Client: This site mixes acidic side chains with hydrophobic patches, so a binder has to satisfy charges and cover greasy surface together. The target is a nuclear transport factor 2 family protein from Actinomycetes, possibly just one domain of it.

Target: MIDIADIVDRYAEVWNEVDADRRQKAVGELWASDGHYANVTEEYRGHSRIHEAIHEAYEDFVEKGFAFTVHNHQVNHNSVRITWHMVPAGGGDVAAVGTEFIVLGPDGLIESDYQFMDVDPTR

Starting minibinder: MPTEEERERSKRKIRQMFALNPDLLDDPEAMADAIARMAELYGLPSVPTLSEIRARDGEDAAAEAAEAIASINRERGDLESLVDRIYDYLEAHR

Here is the predicted structure of the unmutated complex.
């Protein structure tokens, strides 16, 4: 049985991971080798490219004192919808809200990951 | 002097702003403020918001700043042209 809640927790952890080697390892443990991550401007396919996207988000947000938290998730067969918040690590108001739509393979690895920004931090 | 990589990252952030907020194309004042907030968040050359200009320099200065953005928006050809012009606008404030 695939433990979806564990996948969701580990998914959130990779976006908060400050150590690049641990981040790269976690990407390899979470995504299928031909899996993808897409945001509004670009699609990233394969572990190396996906790690590049997460590294950029680390530099943009986590390095600057933000953290990503899971607000909730819903499972629908082999798909997961995660609602996440970006918050100042020291406390304060939610700065961004987004949704990840994730499709898992039969082995529990992420095959598709589509990001939607529900509340843009620049608005 | 920004590197080619830094320039492309900056343009990607500008492009992202419009992709997430297409309504900005119809509202030069909202666009000016979104540009300022986006630049601050991502470490691009800082420009003040219209509210900050108004408080510091008065309503005429804020209107002039809004008109600069409106002019860039009116003269755009396509989205990439608008992105390039906003990038140049931000770099002029470096």

Consultant: Every structure and outcome here is computed rather than measured. Each variant is compared with the parent, the best design so far.

Client: Binder Gln16, in helix 1, rests against target Thr41. Is Gln16 to His expected to increase affinity?

Consultant: No real change is expected, so the parent stays. His hydrogen-bonds to Thr41 and also touches target Val40, apparently without net benefit.

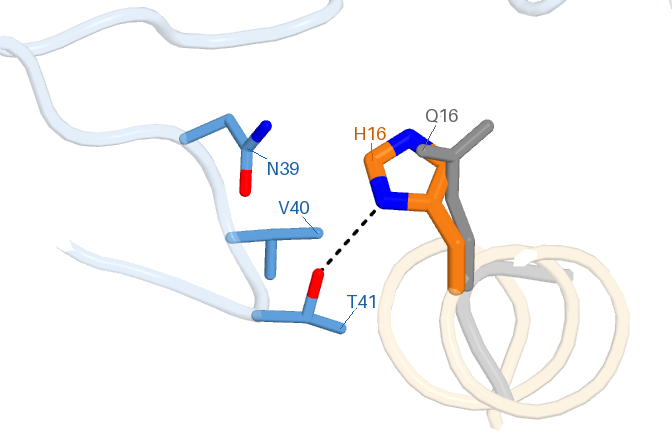
Gln16 to His beside target Asn39, Val40 and Thr41, with the old side chain gray, the new one orange and the target blue. Only one of the repeated predictions is pictured each time, with dashes for its possible hydrogen bonds; the text follows the consensus of the predictions, so the two can differ.

Client: Binder Ala19 touches target Val40, and Met38, in helix 3, touches target Thr122. Can Ala19 to Val with Met38 to Phe be regarded as beneficial?

Consultant: No, the pair is predicted to be detrimental. Both keep their partners, and binder Arg9 gains a salt bridge to target Glu56, but binder Lys13 loses its own, and binder Leu41 loses a backbone hydrogen bond to target Lys64. The new shapes may shift the helices.

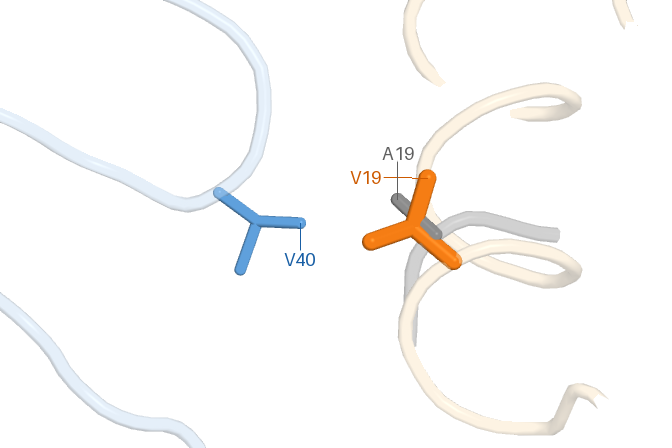
Ala19 to Val beside target Val40.

Client: Binder Arg12 forms a salt bridge with target Glu56, while Arg37 hydrogen-bonds to the backbone of target Thr122. What's the verdict on Arg12 to Phe with Arg37 to Leu?

Consultant: Unfavourable, with far weaker predicted binding and no reliable docking arrangement. Hydrophobic side chains can replace neither polar link, though either loss could dominate.

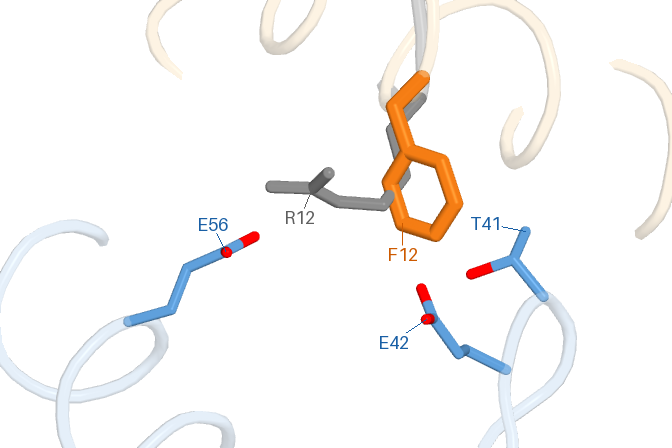
Arg12 to Phe, overlaid on the parent's pose, near target Thr41, Glu42 and Glu56.

Client: Back to binder Gln16, against target Thr41. Is Gln16 to Arg expected to raise affinity?

Consultant: Yes, an increase is expected, and this becomes the parent. Arg hydrogen-bonds to target Gln115, while binder Arg9 gains salt bridges to target Glu56 and Glu59. Since His made no difference, Arg's reach or its positive charge near an acidic surface probably matters.

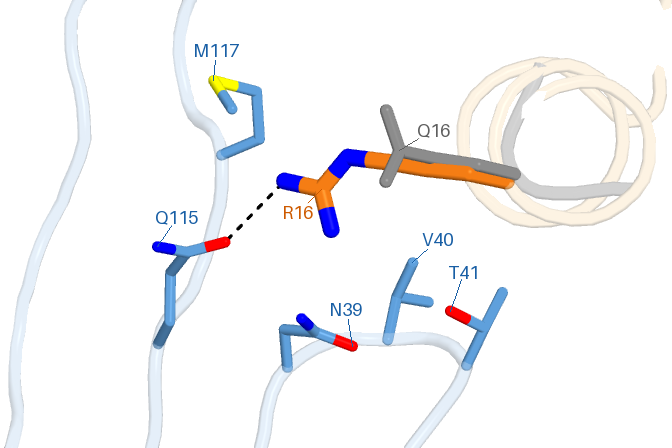
Gln16 to Arg among target Val40, Thr41, Gln115 and Met117.

Client: Binder Leu20 lies against target Val40 and Met117, and Ala34 just grazes target Thr122. Are Leu20 to Asn and Ala34 to Ser beneficial together?

Consultant: Yes, they are predicted to be, and both carry forward. Asn keeps the Met117 contact but leaves Val40, and Ser hydrogen-bonds to the Thr122 backbone. Binder Arg16 also meets target Thr41, and binder Leu41 meets target Phe66. Ser's small hydroxyl plausibly suits an exposed backbone, but the credit cannot be divided.

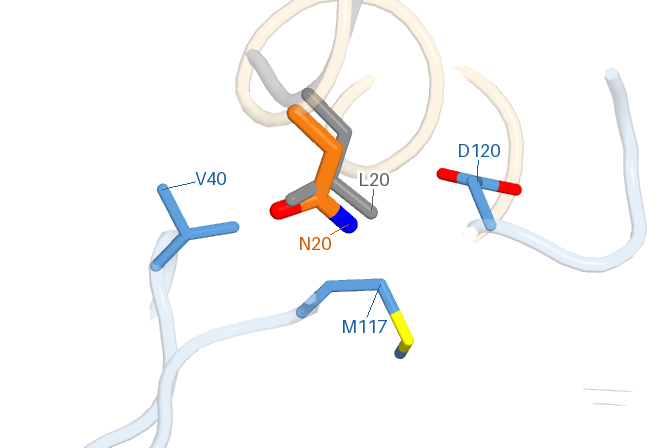
Leu20 to Asn near target Val40, Met117 and Asp120.

Client: With binder Asn20 on target Met117 and Ser34 bonded to target Thr122, what's the verdict on Asn20 to Ser with Ser34 to Tyr?

Consultant: Strongly unfavourable in the prediction, which finds no dependable pose. Tyr may be too bulky beside the target's backbone, and Ser may fall short of Met117.

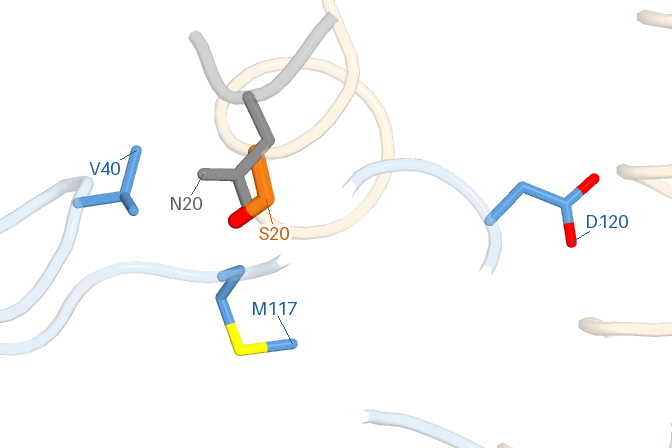
Asn20 to Ser near target Val40, Met117 and Asp120.

Client: Binder Arg9 pairs with target Glu56, Glu59 and Asp60. Binder Tyr42 lies against target Asp60 and Phe61, with a backbone hydrogen bond to Lys64. Should Arg9 to His with Tyr42 to Asp increase affinity?

Consultant: No, a large decrease is expected, and the binder's placement becomes uncertain. His is shorter and mostly neutral, while Asp removes an aromatic ring and would put negative charge near Asp60. Either could be responsible.

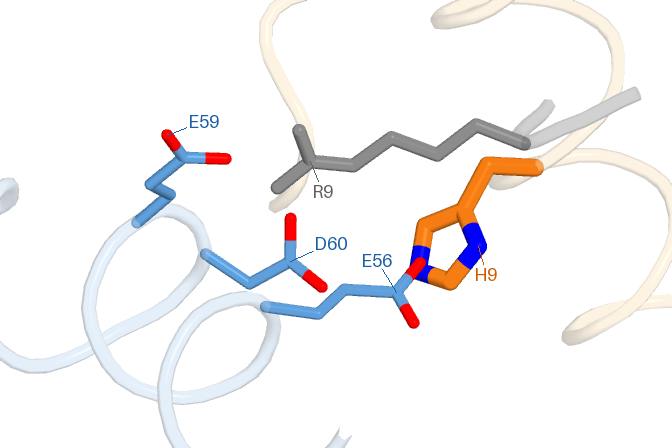
Arg9 to His, overlaid on the parent's pose, facing target Glu56, Glu59 and Asp60.

Client: Binder Ala19 touches target Val40, and Asn21, in the following loop, hydrogen-bonds to target Asp120 and Arg123. Can Ala19 to Leu with Asn21 to Gln be regarded as beneficial?

Consultant: Yes, modelled binding improves, making this the parent. Leu stays on Val40, Gln bonds to Asp120 and Thr122, and binder Asn20 gains a hydrogen bond to Asp120, although binder Asp23 loses its salt bridge to Arg123. Leu may cover Val40 more fully, or the longer amide may fit the target's loop better.

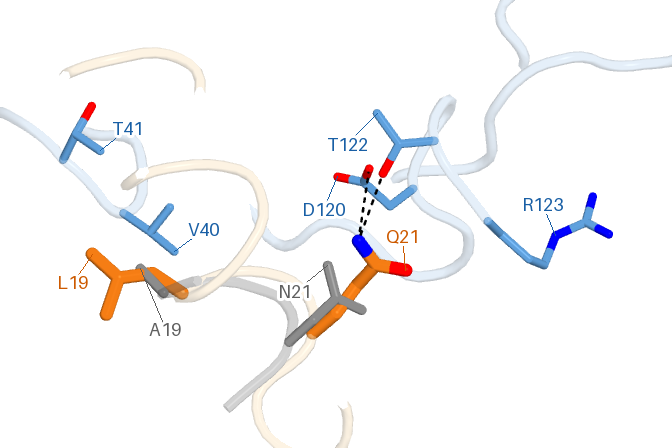
Ala19 to Leu and Asn21 to Gln with target Val40, Thr41, Asp120, Thr122 and Arg123.

Client: Binder Gln21 holds target Asp120 and Thr122, and Leu41 nestles against target Phe61 and Pro121. What's the verdict on Gln21 to Val with Leu41 to Lys?

Consultant: Unfavourable: predicted binding falls steeply, with no convincing complex. Val's side chain cannot hydrogen-bond, and Lys brings charge to a hydrophobic patch, so both are plausible causes.

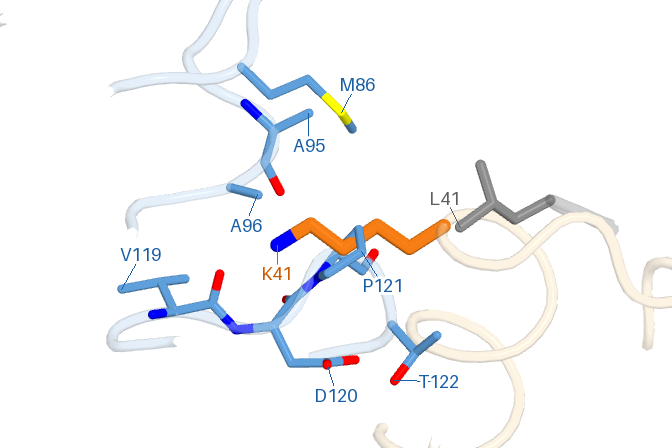
Leu41 to Lys, overlaid on the parent's pose, with target Met86, Val119, Pro121 and Thr122.

Client: Binder Ser34 bonds to the backbone of target Thr122. Is Ser34 to Leu alone expected to increase affinity?

Consultant: No, a large decrease is expected, with no trustworthy pose. Here the position is isolated. Leu removes the hydroxyl and adds bulk. Since earlier parents docked with Ala, crowding is the likelier problem, which would also fit the Tyr variant.

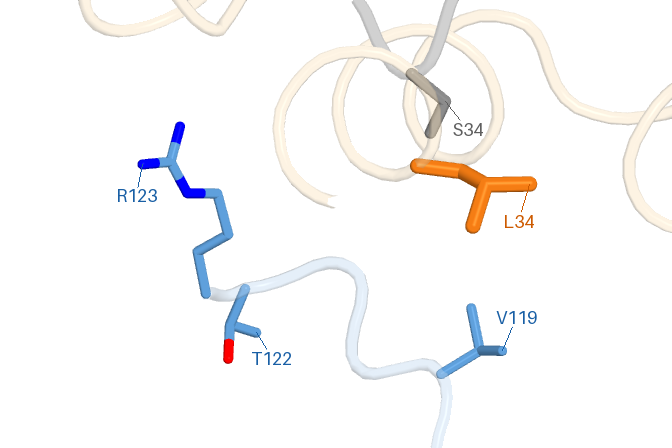
Ser34 to Leu beside target Val119, Thr122 and Arg123.

Client: Binder Met38 touches target Thr122, and Leu41 covers target Phe61 and Pro121. Would Met38 to Leu with Leu41 to Gly be beneficial?

Consultant: No, it is computed to be highly detrimental. Leu38 only brushes Thr122, Gly41 makes no lasting contact, and binder Lys13 loses its bridge to target Glu56. Lost hydrophobic packing probably contributes, and Gly may also loosen helix 3.

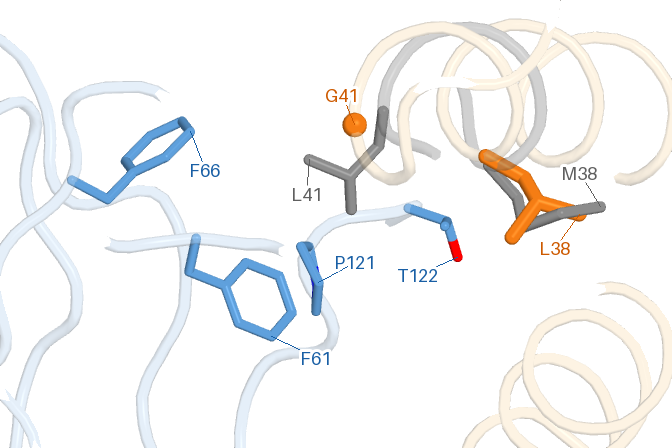
Leu41 to Gly and Met38 to Leu with target Phe61, Phe66, Pro121 and Thr122.

Client: Binder Lys13 bridges target Glu56 and Asp60, while Asn20 touches target Met117 and bonds to Asp120. What's the verdict on Lys13 to Arg with Asn20 to Glu?

Consultant: Unfavourable, with much weaker predicted binding and an unresolved pose. Arg preserves the charge, so I suspect repulsion between Glu and Asp120, though Arg's larger head could also fit poorly.

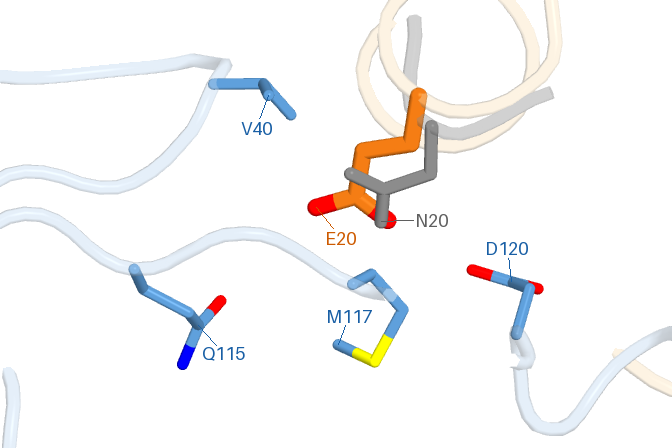
Asn20 to Glu, overlaid on the parent's pose, near target Val40, Gln115, Met117 and Asp120.

Client: Binder Arg12 touches target Thr41 and pairs with Glu56, and binder Leu41 sits on target Phe61 and Pro121. Is affinity expected to rise for Arg12 to Lys with Leu41 to Lys?

Consultant: No, it is expected to drop sharply, and no clear pose emerges. Lys12 could in principle keep the salt bridge. Both variants carrying Lys41 fare badly, which suggests that charge is unwelcome there without isolating it.

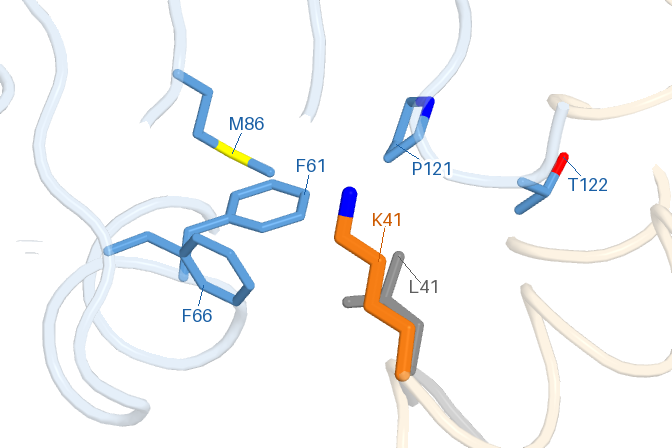
Leu41 to Lys, overlaid on the parent's pose, among target Phe61, Phe66, Met86, Pro121 and Thr122.

Client: Binder Ser34 bonds to target Thr122, and Tyr42 leans on target Asp60 and Phe61. Can Ser34 to Leu with Tyr42 to His be considered beneficial?

Consultant: No, the prediction is very detrimental, with doubtful docking. Leu34 does that much alone, so we learn little about His42.

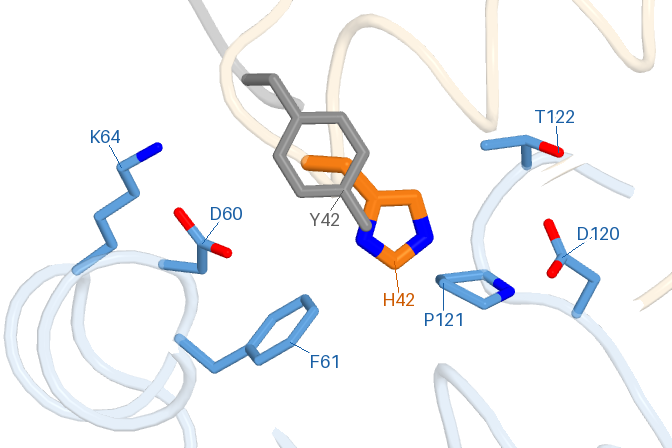
Tyr42 to His, overlaid on the parent's pose, near target Asp60, Phe61 and Lys64.

Client: Binder Asn20 contacts target Met117 and Asp120, and Tyr42 contacts target Asp60 and Phe61. What's the verdict on Asn20 to Val with Tyr42 to Arg?

Consultant: Unfavourable: modelled binding is far weaker and the pose is unsettled. Val gives up the amide that bonds to Asp120. Arg might pair with Asp60, but may replace the ring against Phe61 poorly.

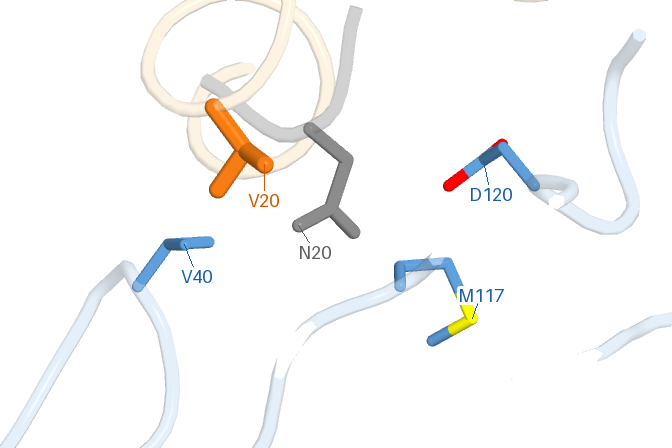
Asn20 to Val, overlaid on the parent's pose, near target Val40, Met117 and Asp120.

Client: Binder Arg15 rests on target Thr41, and Asn20 bonds to target Asp120. Is Arg15 to Ile with Asn20 to Leu expected to increase affinity?

Consultant: No, a large decrease is expected, without a credible pose. Earlier parents docked with Leu20, so either Ile15 is costly or the Asp120 bond has since become important. The contacts don't settle which.

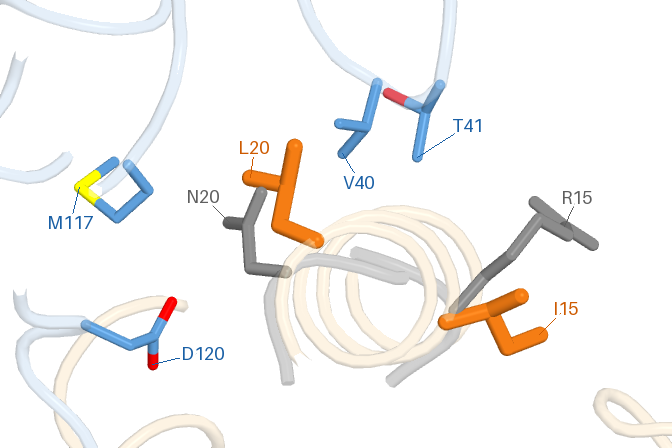
Asn20 to Leu and Arg15 to Ile, overlaid on the parent's pose, with target Val40, Thr41, Met117 and Asp120.

Client: Which design comes out best overall?

Consultant: The one combining Gln16 to Arg, Ala19 to Leu, Leu20 to Asn, Asn21 to Gln and Ala34 to Ser. It is predicted to bind far better than the start, with a confidently modelled interface.

Final design: MPTEEERERSKRKIRRMFLNQPDLLDDPEAMADSIARMAELYGLPSVPTLSEIRARDGEDAAAEAAEAIASINRERGDLESLVDRIYDYLEAHR

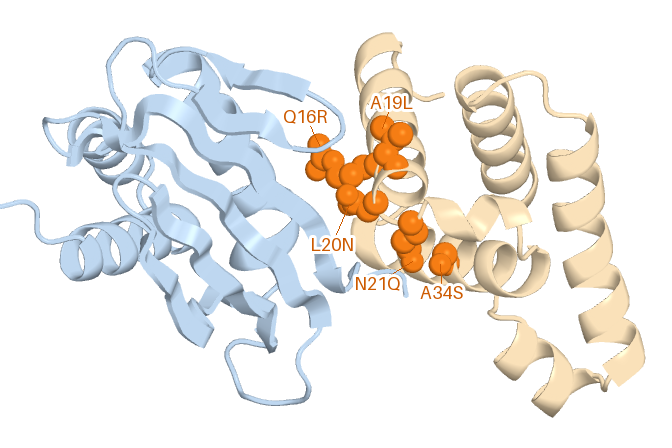
The whole final complex, with the target pale blue, the binder pale orange and side chains that differ from the start as orange spheres.

Client: What does this target want from a binder?

Consultant: On binder helix 1, the predictions favor positive Arg12 and Lys13 facing the target's Glu56 and Asp60, Arg15 and Arg16 at its Thr41, and Leu19 on its Val40. Along the target's terminal loop, they favor neutral hydrogen-bonding groups: the amides of binder Asn20 and Gln21 at Asp120, and a small Ser34 at the Thr122 backbone, with binder Arg37 and Met38 alongside. Binder Leu41 and Tyr42 supply hydrophobic cover for target Phe61, and Leu41 for Pro121 too.

The clearest thing to avoid is bulk at binder position 34. More tentatively, since those mutations came in pairs, the predictions disfavor acids facing target Asp60 or Asp120, charge or Gly at binder position 41, and hydrophobic replacements for the polar links.